The target was bacterial thymidylate kinase.

Target sequence: MRRGLFITFEGPEGAGKTTVIRAVAEHLRQRGYNVVLTREPGGTPIGDQIRTVLLSPDNNAMHPETELLLFSAARAQHVRERILPALEEGAIVLCDRFADSTLAYQGYGRGLDLPALHAITQFATGGLTPDLTILLDIDPAQGLARRRAASAQGAEWNRIDNDELALHQRVREGYLRLAAENPERWVVVDASAPVDDVIAQVIAAIEEHLKKKA

Starting binder: MSEKTKRLAKYARQLVRLFVNENGEIDYFLFFLLLEDPFDAIENPDSEPEEVEVALAVVKAGFDELDKVYEERQ

The two are predicted to dock like this:
């Protein structure tokens, strides 16, 4: 049976991933593809319970290692329960964040050991790698300002904490480094552009990838 | 603002405080994970107006509390 296509979306906060993913899914469905939308953490009943543990007020001061392992556990379930079965049925899977988010945020962002993160990721995913990863790249100050503007607080970007900005700048650098290391899998899109232009660029990249598989 | 919305906004503020360690350092990853579903509701054109109102109140409460943490570190 011909396997479907596994496409992941990555990027800093405020890049517009959700809006882009929905538009891409609609486009592919109109082209006659079977499309599965999913995200991490979560995407399964067990993964949703793990998300509850991550966000429980009863779980004070969670250590970064515990946090990482819980995300990885949710990923292991998500891959085996949802992603792989969909791919075996020939679906295009569009996934909002995947293992590259762990490398970008926990690795480059928080400074956890990259060889350890690679080993944990390999075990959690069973070796599953995206066929195509879309990086919606935006300057972190702009992305964080977009998030604050959605809260209706006006010039809130002027109050972005320097430690917060530095974290997200390391995450962005991490994403760009990952993309440079595997250019056949990654496509970098400027998410500061108008959303319709971003959507058009992402659709073009996916269509070009589908053409190569034909 | 409904009583349900007031309760959810209060819970969001409480959770933001749990993401701050004793040195005033904030786990921004958990902060944005908390706001992910509210942001999805705001961004989804199919969301019910009442769902969007709740989501906006939760997002505002989260950022308001984060700003208080910033001010306390000054």
């Amino acid at each position: 049976m011909r396997r479907g296509l596994f496409i992941t979306f990555e990027g800093p906060e405020g890049a517009g991933k959700t809006t882009v993913i929905r538009a891409v899914a609609e486009h592919l469905r109109q082209r006659g593809y079977n499309v599965v939308l999913t995200r991490e953490p979560g995407g399964t009943p067990i993964g949703d319970q793990i998300r509850t543990v991550l966000l429980s007020p009863d779980n004070n001061a969670m250590h970064p290692e515990t946090e990482l392992l819980l995300f990885s556990a949710a990923r292991a379930q998500h891959v085996r329960e949802r992603i792989l079965p969909a791919l075996e049925e020939g679906a295009i899977v569009l996934c909002d964040r995947f293992a590259d988010s762990t490398l970008a945020y926990q690795g480059y962002g928080r400074g956890l050991d990259l060889p350890a993160l690679h080993a944990i990721t390999q075990f959690a995913t069973g070796g599953l790698t995206p066929d195509l990863t879309i990086l919606l790249d935006i300057d972190p100050a702009q992305g964080l300002a977009r998030r604050r503007a959605a809260s209706a607080q006006g010039a809130e970007w002027n109050r972005i904490d320097n430690d917060e900005l530095a974290l997200h700048q390391r995450v962005r650098e991490g994403y760009l480094r990952l993309a440079a290391e595997n250019p056949e899998r990654w496509v970098v899109v400027d998410a500061s552009a108008p959303v319709d232009d971003v959507i058009a660029q992402v659709i073009a990249a996916i269509e070009e990838h589908l053409k190569k598989k034909a | 603002m409904s009583e349900k919305t007031k309760r959810l906004a209060k819970y969001a503020r409480q959770l933001v405080r749990l993401f701050v360690n004793e040195n005033g350092e904030i786990d921004y990853f958990l902060f944005f994970l908390l706001l992910e579903d509210p942001f999805d509701a705001i961004e989804n054109p199919d969301s019910e107006p009442e769902e969007v109102e709740v989501a906006l109140a939760v997002v505002k409460a989260g950022f308001d509390e984060l700003d208080k943490v910033y001010e306390e570190r000054q």

All structures and binding effects described here were computed rather than measured, and may be mistaken.

The first candidate, L18F+F39H+R73K, altered binder residues that lay against the target's Pro57, against its Arg147 and Ala150, and in a salt bridge with its Asp161, respectively. It was predicted to impair binding. No reliable pose emerged, so the loss could not be traced to one mutation.

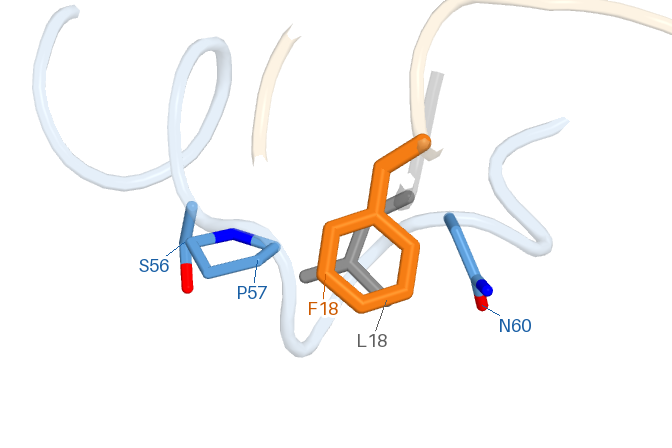
L18F beside target Ser56, Pro57 and Asn60, with the old side chain gray, the new one orange and target residues blue. Only one of the repeated predictions is pictured each time, with dashes for its possible hydrogen bonds; a bond that most other predictions lack is treated as absent in the text.

In L33Q+F39Y, the second mutation again replaced binder Phe39, while the first removed a leucine nestled among target Pro41, Arg51, Leu54, Leu55 and Phe71. The modelled interface deteriorated sharply, leaving no dependable pose. A polar amide probably suited that largely greasy pocket poorly, although the tyrosine may have contributed.

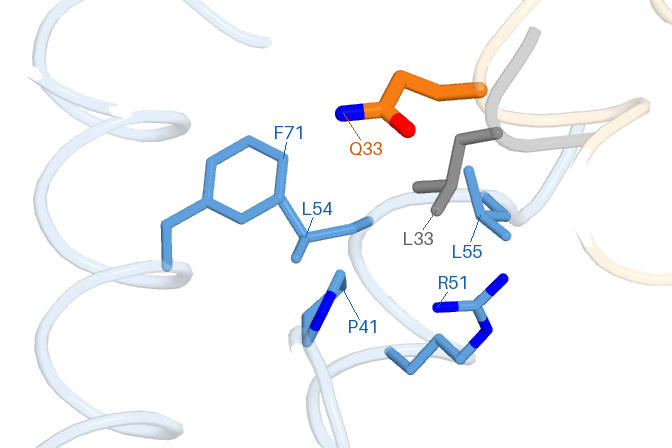
L33Q among target Pro41, Arg51, Leu54, Leu55 and Phe71.

L18A+D27E shortened the leucine on target Pro57 and lengthened an aspartate paired with target Arg110. Predicted binding was essentially unchanged, and the baseline stood. Alanine still reached the proline, and glutamate preserved both the salt bridge and the proximity to the target's like-charged Glu67.

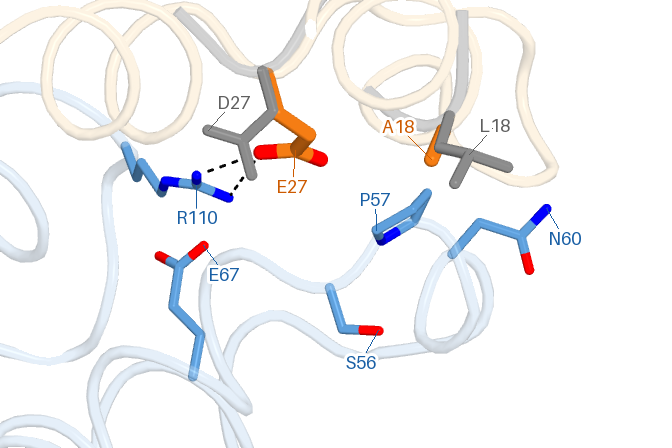
D27E and L18A with target Pro57, Glu67 and Arg110.

L15V trimmed the binder's other leucine on target Pro57. The modelled interface held level, and the mutation was not kept. Valine maintained the contact, suggesting that a full leucine was unnecessary there.

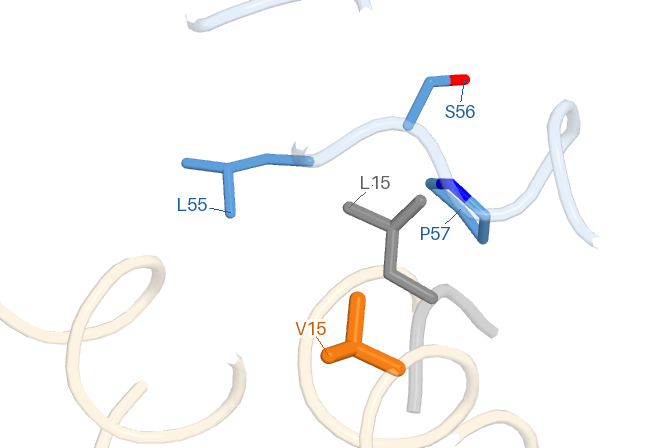
L15V beside target Leu55, Ser56 and Pro57.

F29L+F39E+Y70N removed three binder rings: Phe29 from target Phe71 and Tyr105, Phe39 from Arg147 and Ala150, and Tyr70 from Asp161. Binding was predicted to suffer. The binder could not be placed with confidence, perhaps because several broad packing surfaces vanished together.

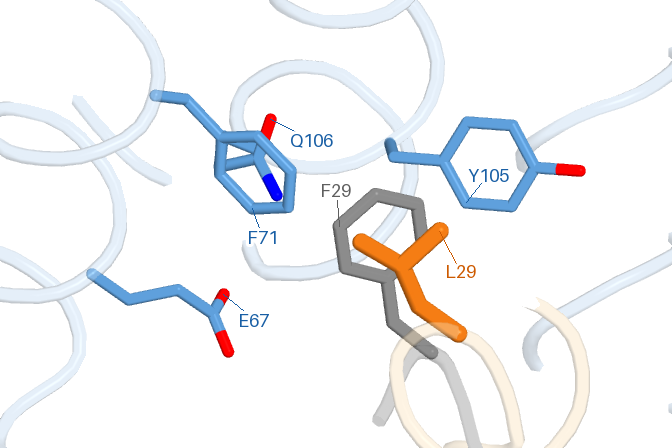
F29L near target Glu67, Phe71, Tyr105 and Gln106.

F32K+E43Q replaced a ring lodged among target Glu13, Leu144, Arg147 and His168, and neutralized a glutamate paired with Arg147. A severe impairment of binding was predicted, with no trustworthy pose. Burying a lysine near an arginine while giving up a salt bridge was a plausible cause.

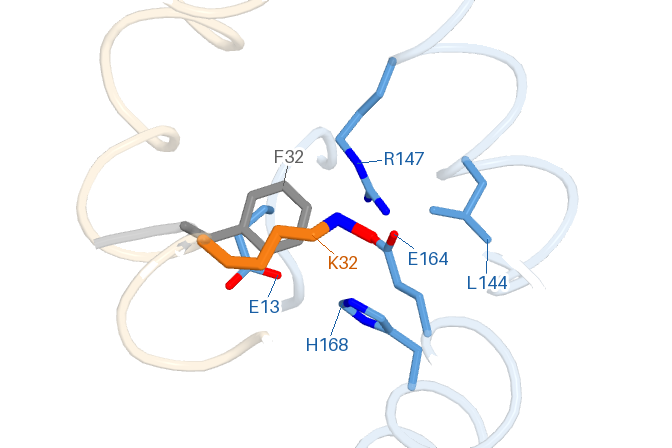
F32K among target Glu13, Leu144, Arg147 and His168.

L15T+L18A reduced both first-helix leucines that rested on target Pro57. The modelled interface improved, and this candidate became the baseline. Both smaller residues still touched the proline. Less bulk may have let the helix settle against this target loop, but no new contact explained the gain.

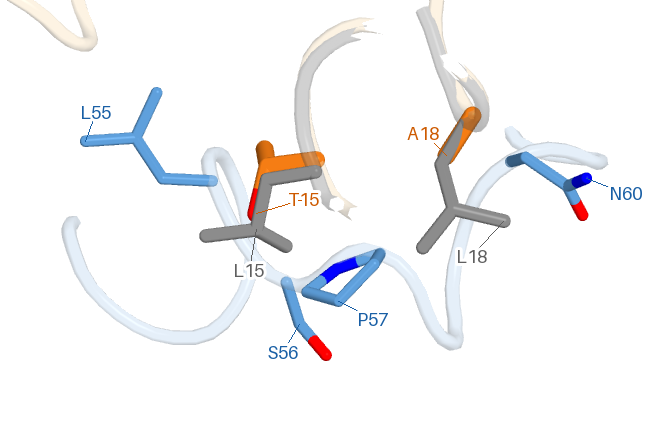
L18A and L15T beside target Leu55, Ser56, Pro57 and Asn60.

E43I+F63L+R73G removed the binder's salt bridges to target Arg147 and Asp161, together with a third-helix ring lying on target Arg147, Arg148 and Ser151. Predicted binding fell steeply. No convincing pose remained, and the costs of lost charge pairing and lost packing could not be separated.

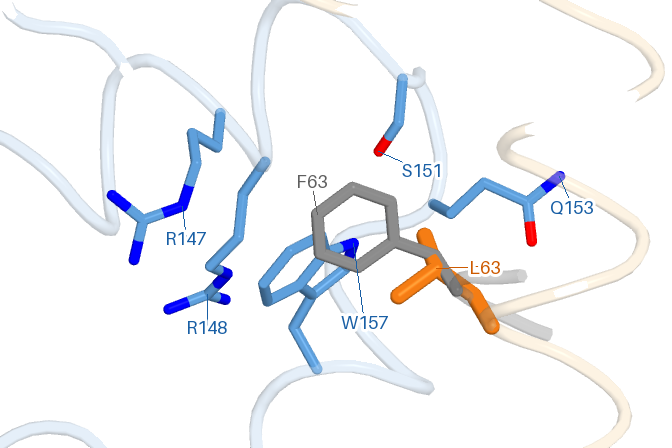
F63L against target Arg147, Arg148 and Ser151.

In E36W+N44A, the original glutamate bridged to target Arg51 close to Asp96, and the asparagine touched target Arg22. The pair was predicted to impair binding. Tryptophan lay against target Arg39, Glu40 and Asp96, while alanine scarcely reached Arg22. The added packing apparently did not repay the lost interactions.

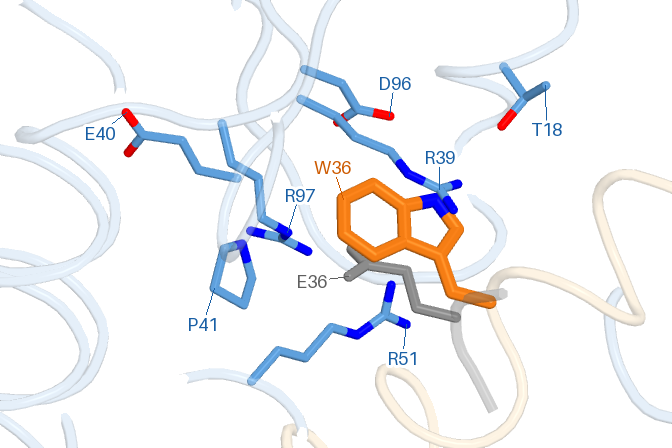
E36W among target Arg39, Glu40, Arg51 and Asp96.

F32I+P45A changed the binder ring now resting on target Glu13 and Leu144, and a loop proline that grazed target Arg22. The modelled interface deteriorated. Isoleucine retained only Glu13, and alanine made no lasting contact. A branched chain may have filled the ring's space poorly, though a looser loop could also have mattered.

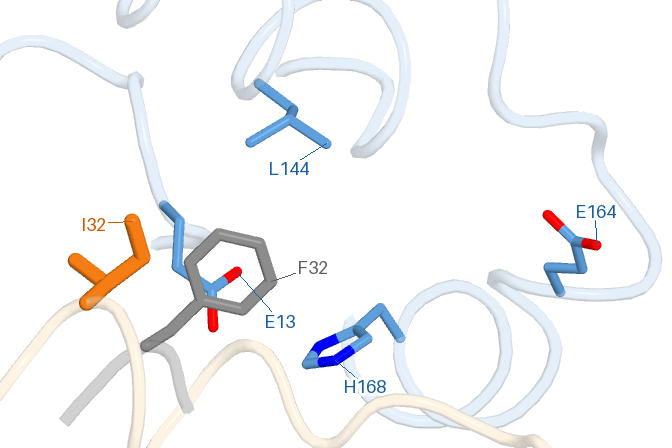
F32I near target Glu13, Leu144, Glu164 and His168.

Y28N+L66E+Y70H exchanged a tyrosine on target Glu164, a leucine at the edge of target Arg148, and a tyrosine on target Arg159 and Asp161. The combination was predicted to impair binding greatly. Without a credible pose, loss of the tyrosines' packing was only a possible explanation.

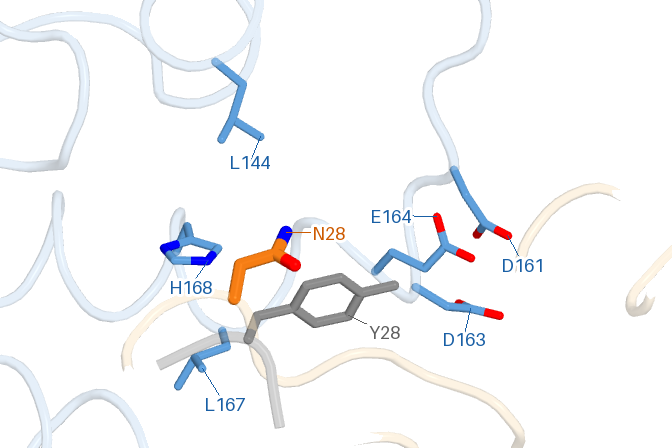
Y28N near target Asp161, Asp163, Glu164 and Leu167.

F32L altered only the binder ring on target Glu13 and Leu144. Predicted binding weakened. Leucine touched both residues, yet binder Thr15 lost its contact with target Pro57. With no accompanying mutation, the result suggested that this site preferred a flat aromatic group to hydrophobicity alone.

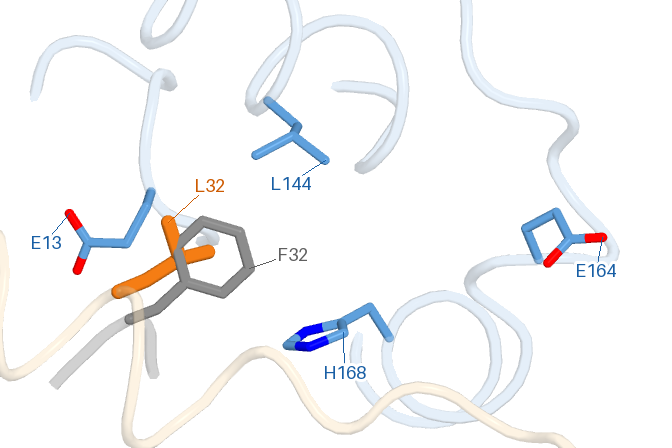
F32L near target Glu13, Leu144, Glu164 and His168.

N21D+F32Y+L56K added a hydroxyl to that same ring, and changed a loop asparagine without a stable partner and a leucine that brushed target Ala150. The modelled interface improved markedly, and all three mutations entered the baseline. Binder Tyr32 contacted target Glu13, Leu144, Arg147 and His168 and hydrogen-bonded to Glu164. Neither Asp21 nor Lys56 of the binder held a contact, making the tyrosine the likeliest contributor, although it was never tested alone.

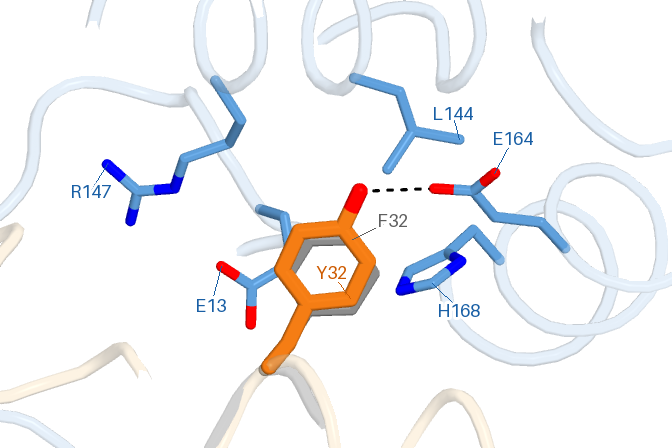
F32Y among target Glu13, Leu144, Arg147, Glu164 and His168.

D37L+F39M replaced an aspartate bridging target Arg39 and Arg51, and the ring on target Arg147 and Ala150. This candidate was predicted to impair binding. Leucine lay against both its arginines but could not offset their charge, and methionine lost Ala150; either change could have been responsible.

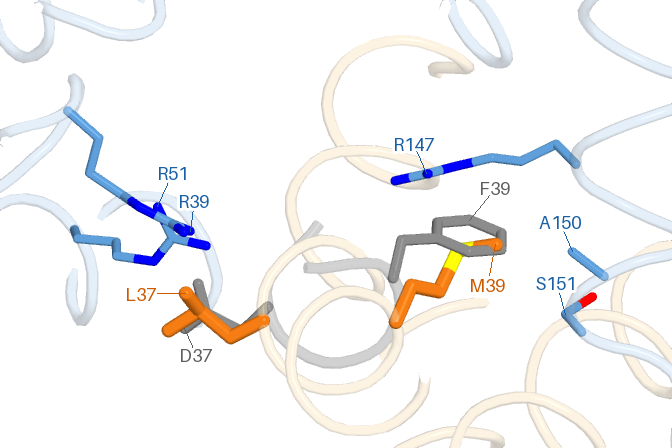
D37L and F39M with target Arg39, Arg51, Arg147 and Ala150.

F29Q put an amide in place of a second-helix ring surrounded by target Glu67, Phe71, Tyr105 and Arg110. It was predicted to improve binding and was carried forward. Glutamine still lay against both target rings and added a hydrogen bond to target Gln106, while binder Ala18 gained a backbone hydrogen bond to target Ala61. This partly polar site seemed to reward a side chain that could both pack and hydrogen-bond.

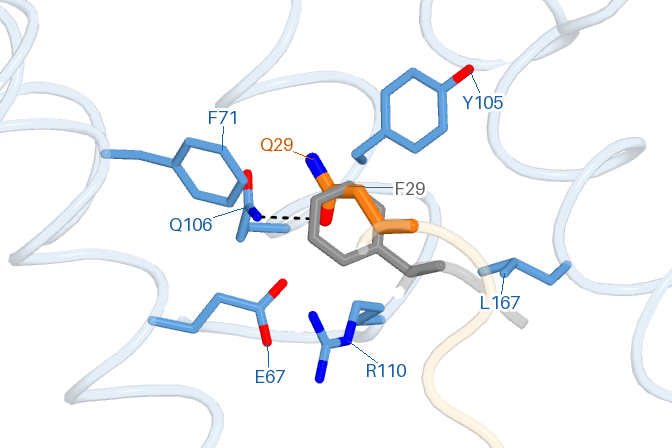
F29Q among target Phe71, Tyr105, Gln106 and Arg110.

Q29F+N44D returned that glutamine to phenylalanine and made the binder's asparagine on target Arg22 acidic. The modelled interface deteriorated. Aspartate formed a salt bridge with Arg22, but the hydrogen bonds to target Gln106 and Ala61 disappeared. Given the preceding comparison, the reversion probably caused the decline.

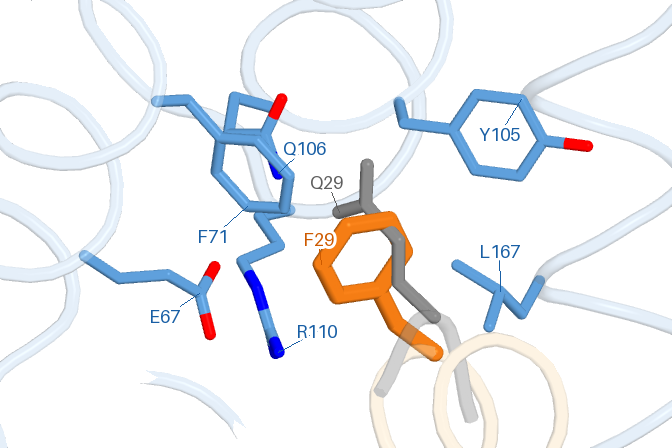
Q29F among target Glu67, Phe71, Tyr105 and Gln106.

D27G+Q29F+Y70K changed the binder's partners for target Arg110, Gln106 and Glu164, respectively. A large loss of binding was predicted. Glycine made no stable contact and phenylalanine lacked the hydrogen bond; lysine paired with Glu164 but approached the target's positive Arg148. Several penalties probably accumulated.

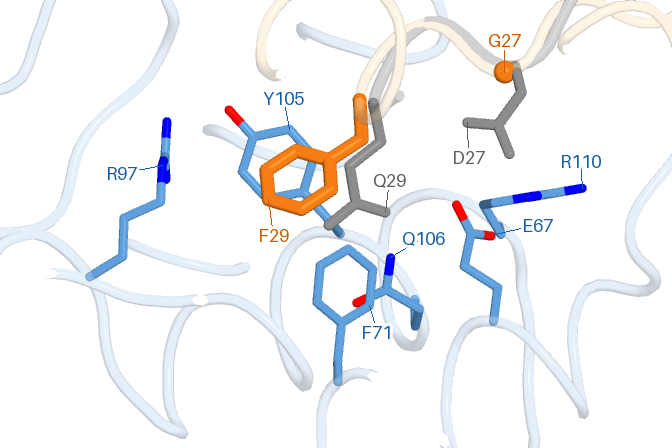
Q29F and D27G with target Phe71, Tyr105, Gln106 and Arg110.

I42V+D64E shortened an isoleucine that skimmed target Ala150 and extended an aspartate hydrogen-bonded to target Gln153. Predicted binding hardly moved, leaving the baseline in place. Valine remained marginal and glutamate lost the hydrogen bond, which suggested that these peripheral contacts mattered little.

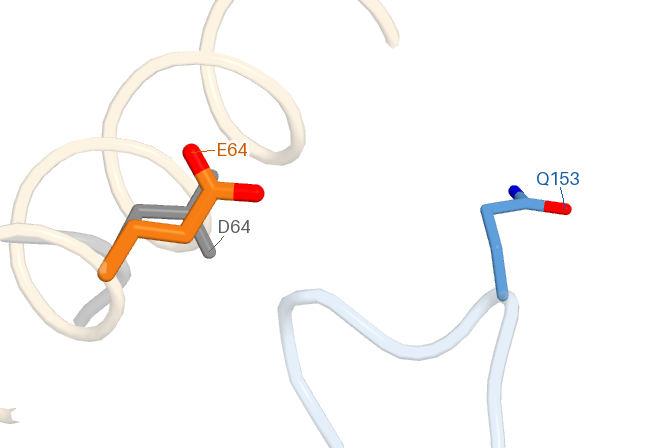
D64E beside target Gln153.

The best design overall carried L15T+L18A+N21D+F29Q+F32Y+L56K and was predicted to bind far better than the start.

Final binder: MSEKTKRLAKYARQTVRAFVDENGEIDYQLFYLLLEDPFDAIENPDSEPEEVEVAKAVVKAGFDELDKVYEERQ

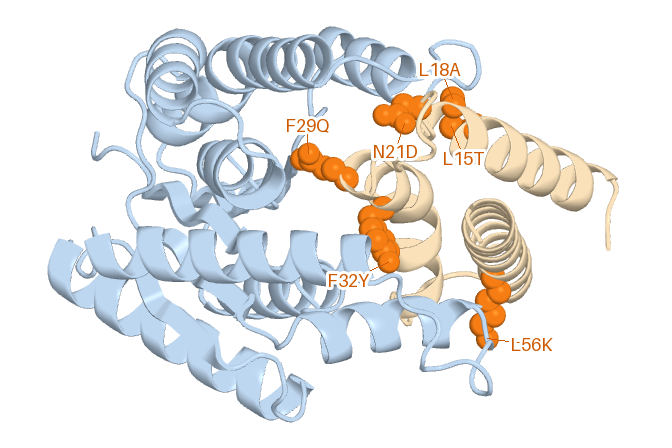
The final complex, with the target pale blue, the binder pale orange and side chains that differ from the start as orange spheres.

The predictions favored a binder centred on its second helix: glutamine at position 29 to reach target Gln106, an aromatic ring at 32, apparently best as tyrosine bonded to target Glu164, and leucine at 33 in the pocket around target Leu55 and Phe71. Acidic residues at binder positions 27, 36, 37, 40 and 43 matched the target's arginines. Binder rings at 28, 39, 63 and 70 supplied the surrounding packing, and small residues at 15 and 18 together suited target Pro57.

The predictions disfavored a nonaromatic residue at 32 and, less directly because the mutations came in groups, a polar residue at 33, removal of the acids facing arginines, and loss of the surrounding rings.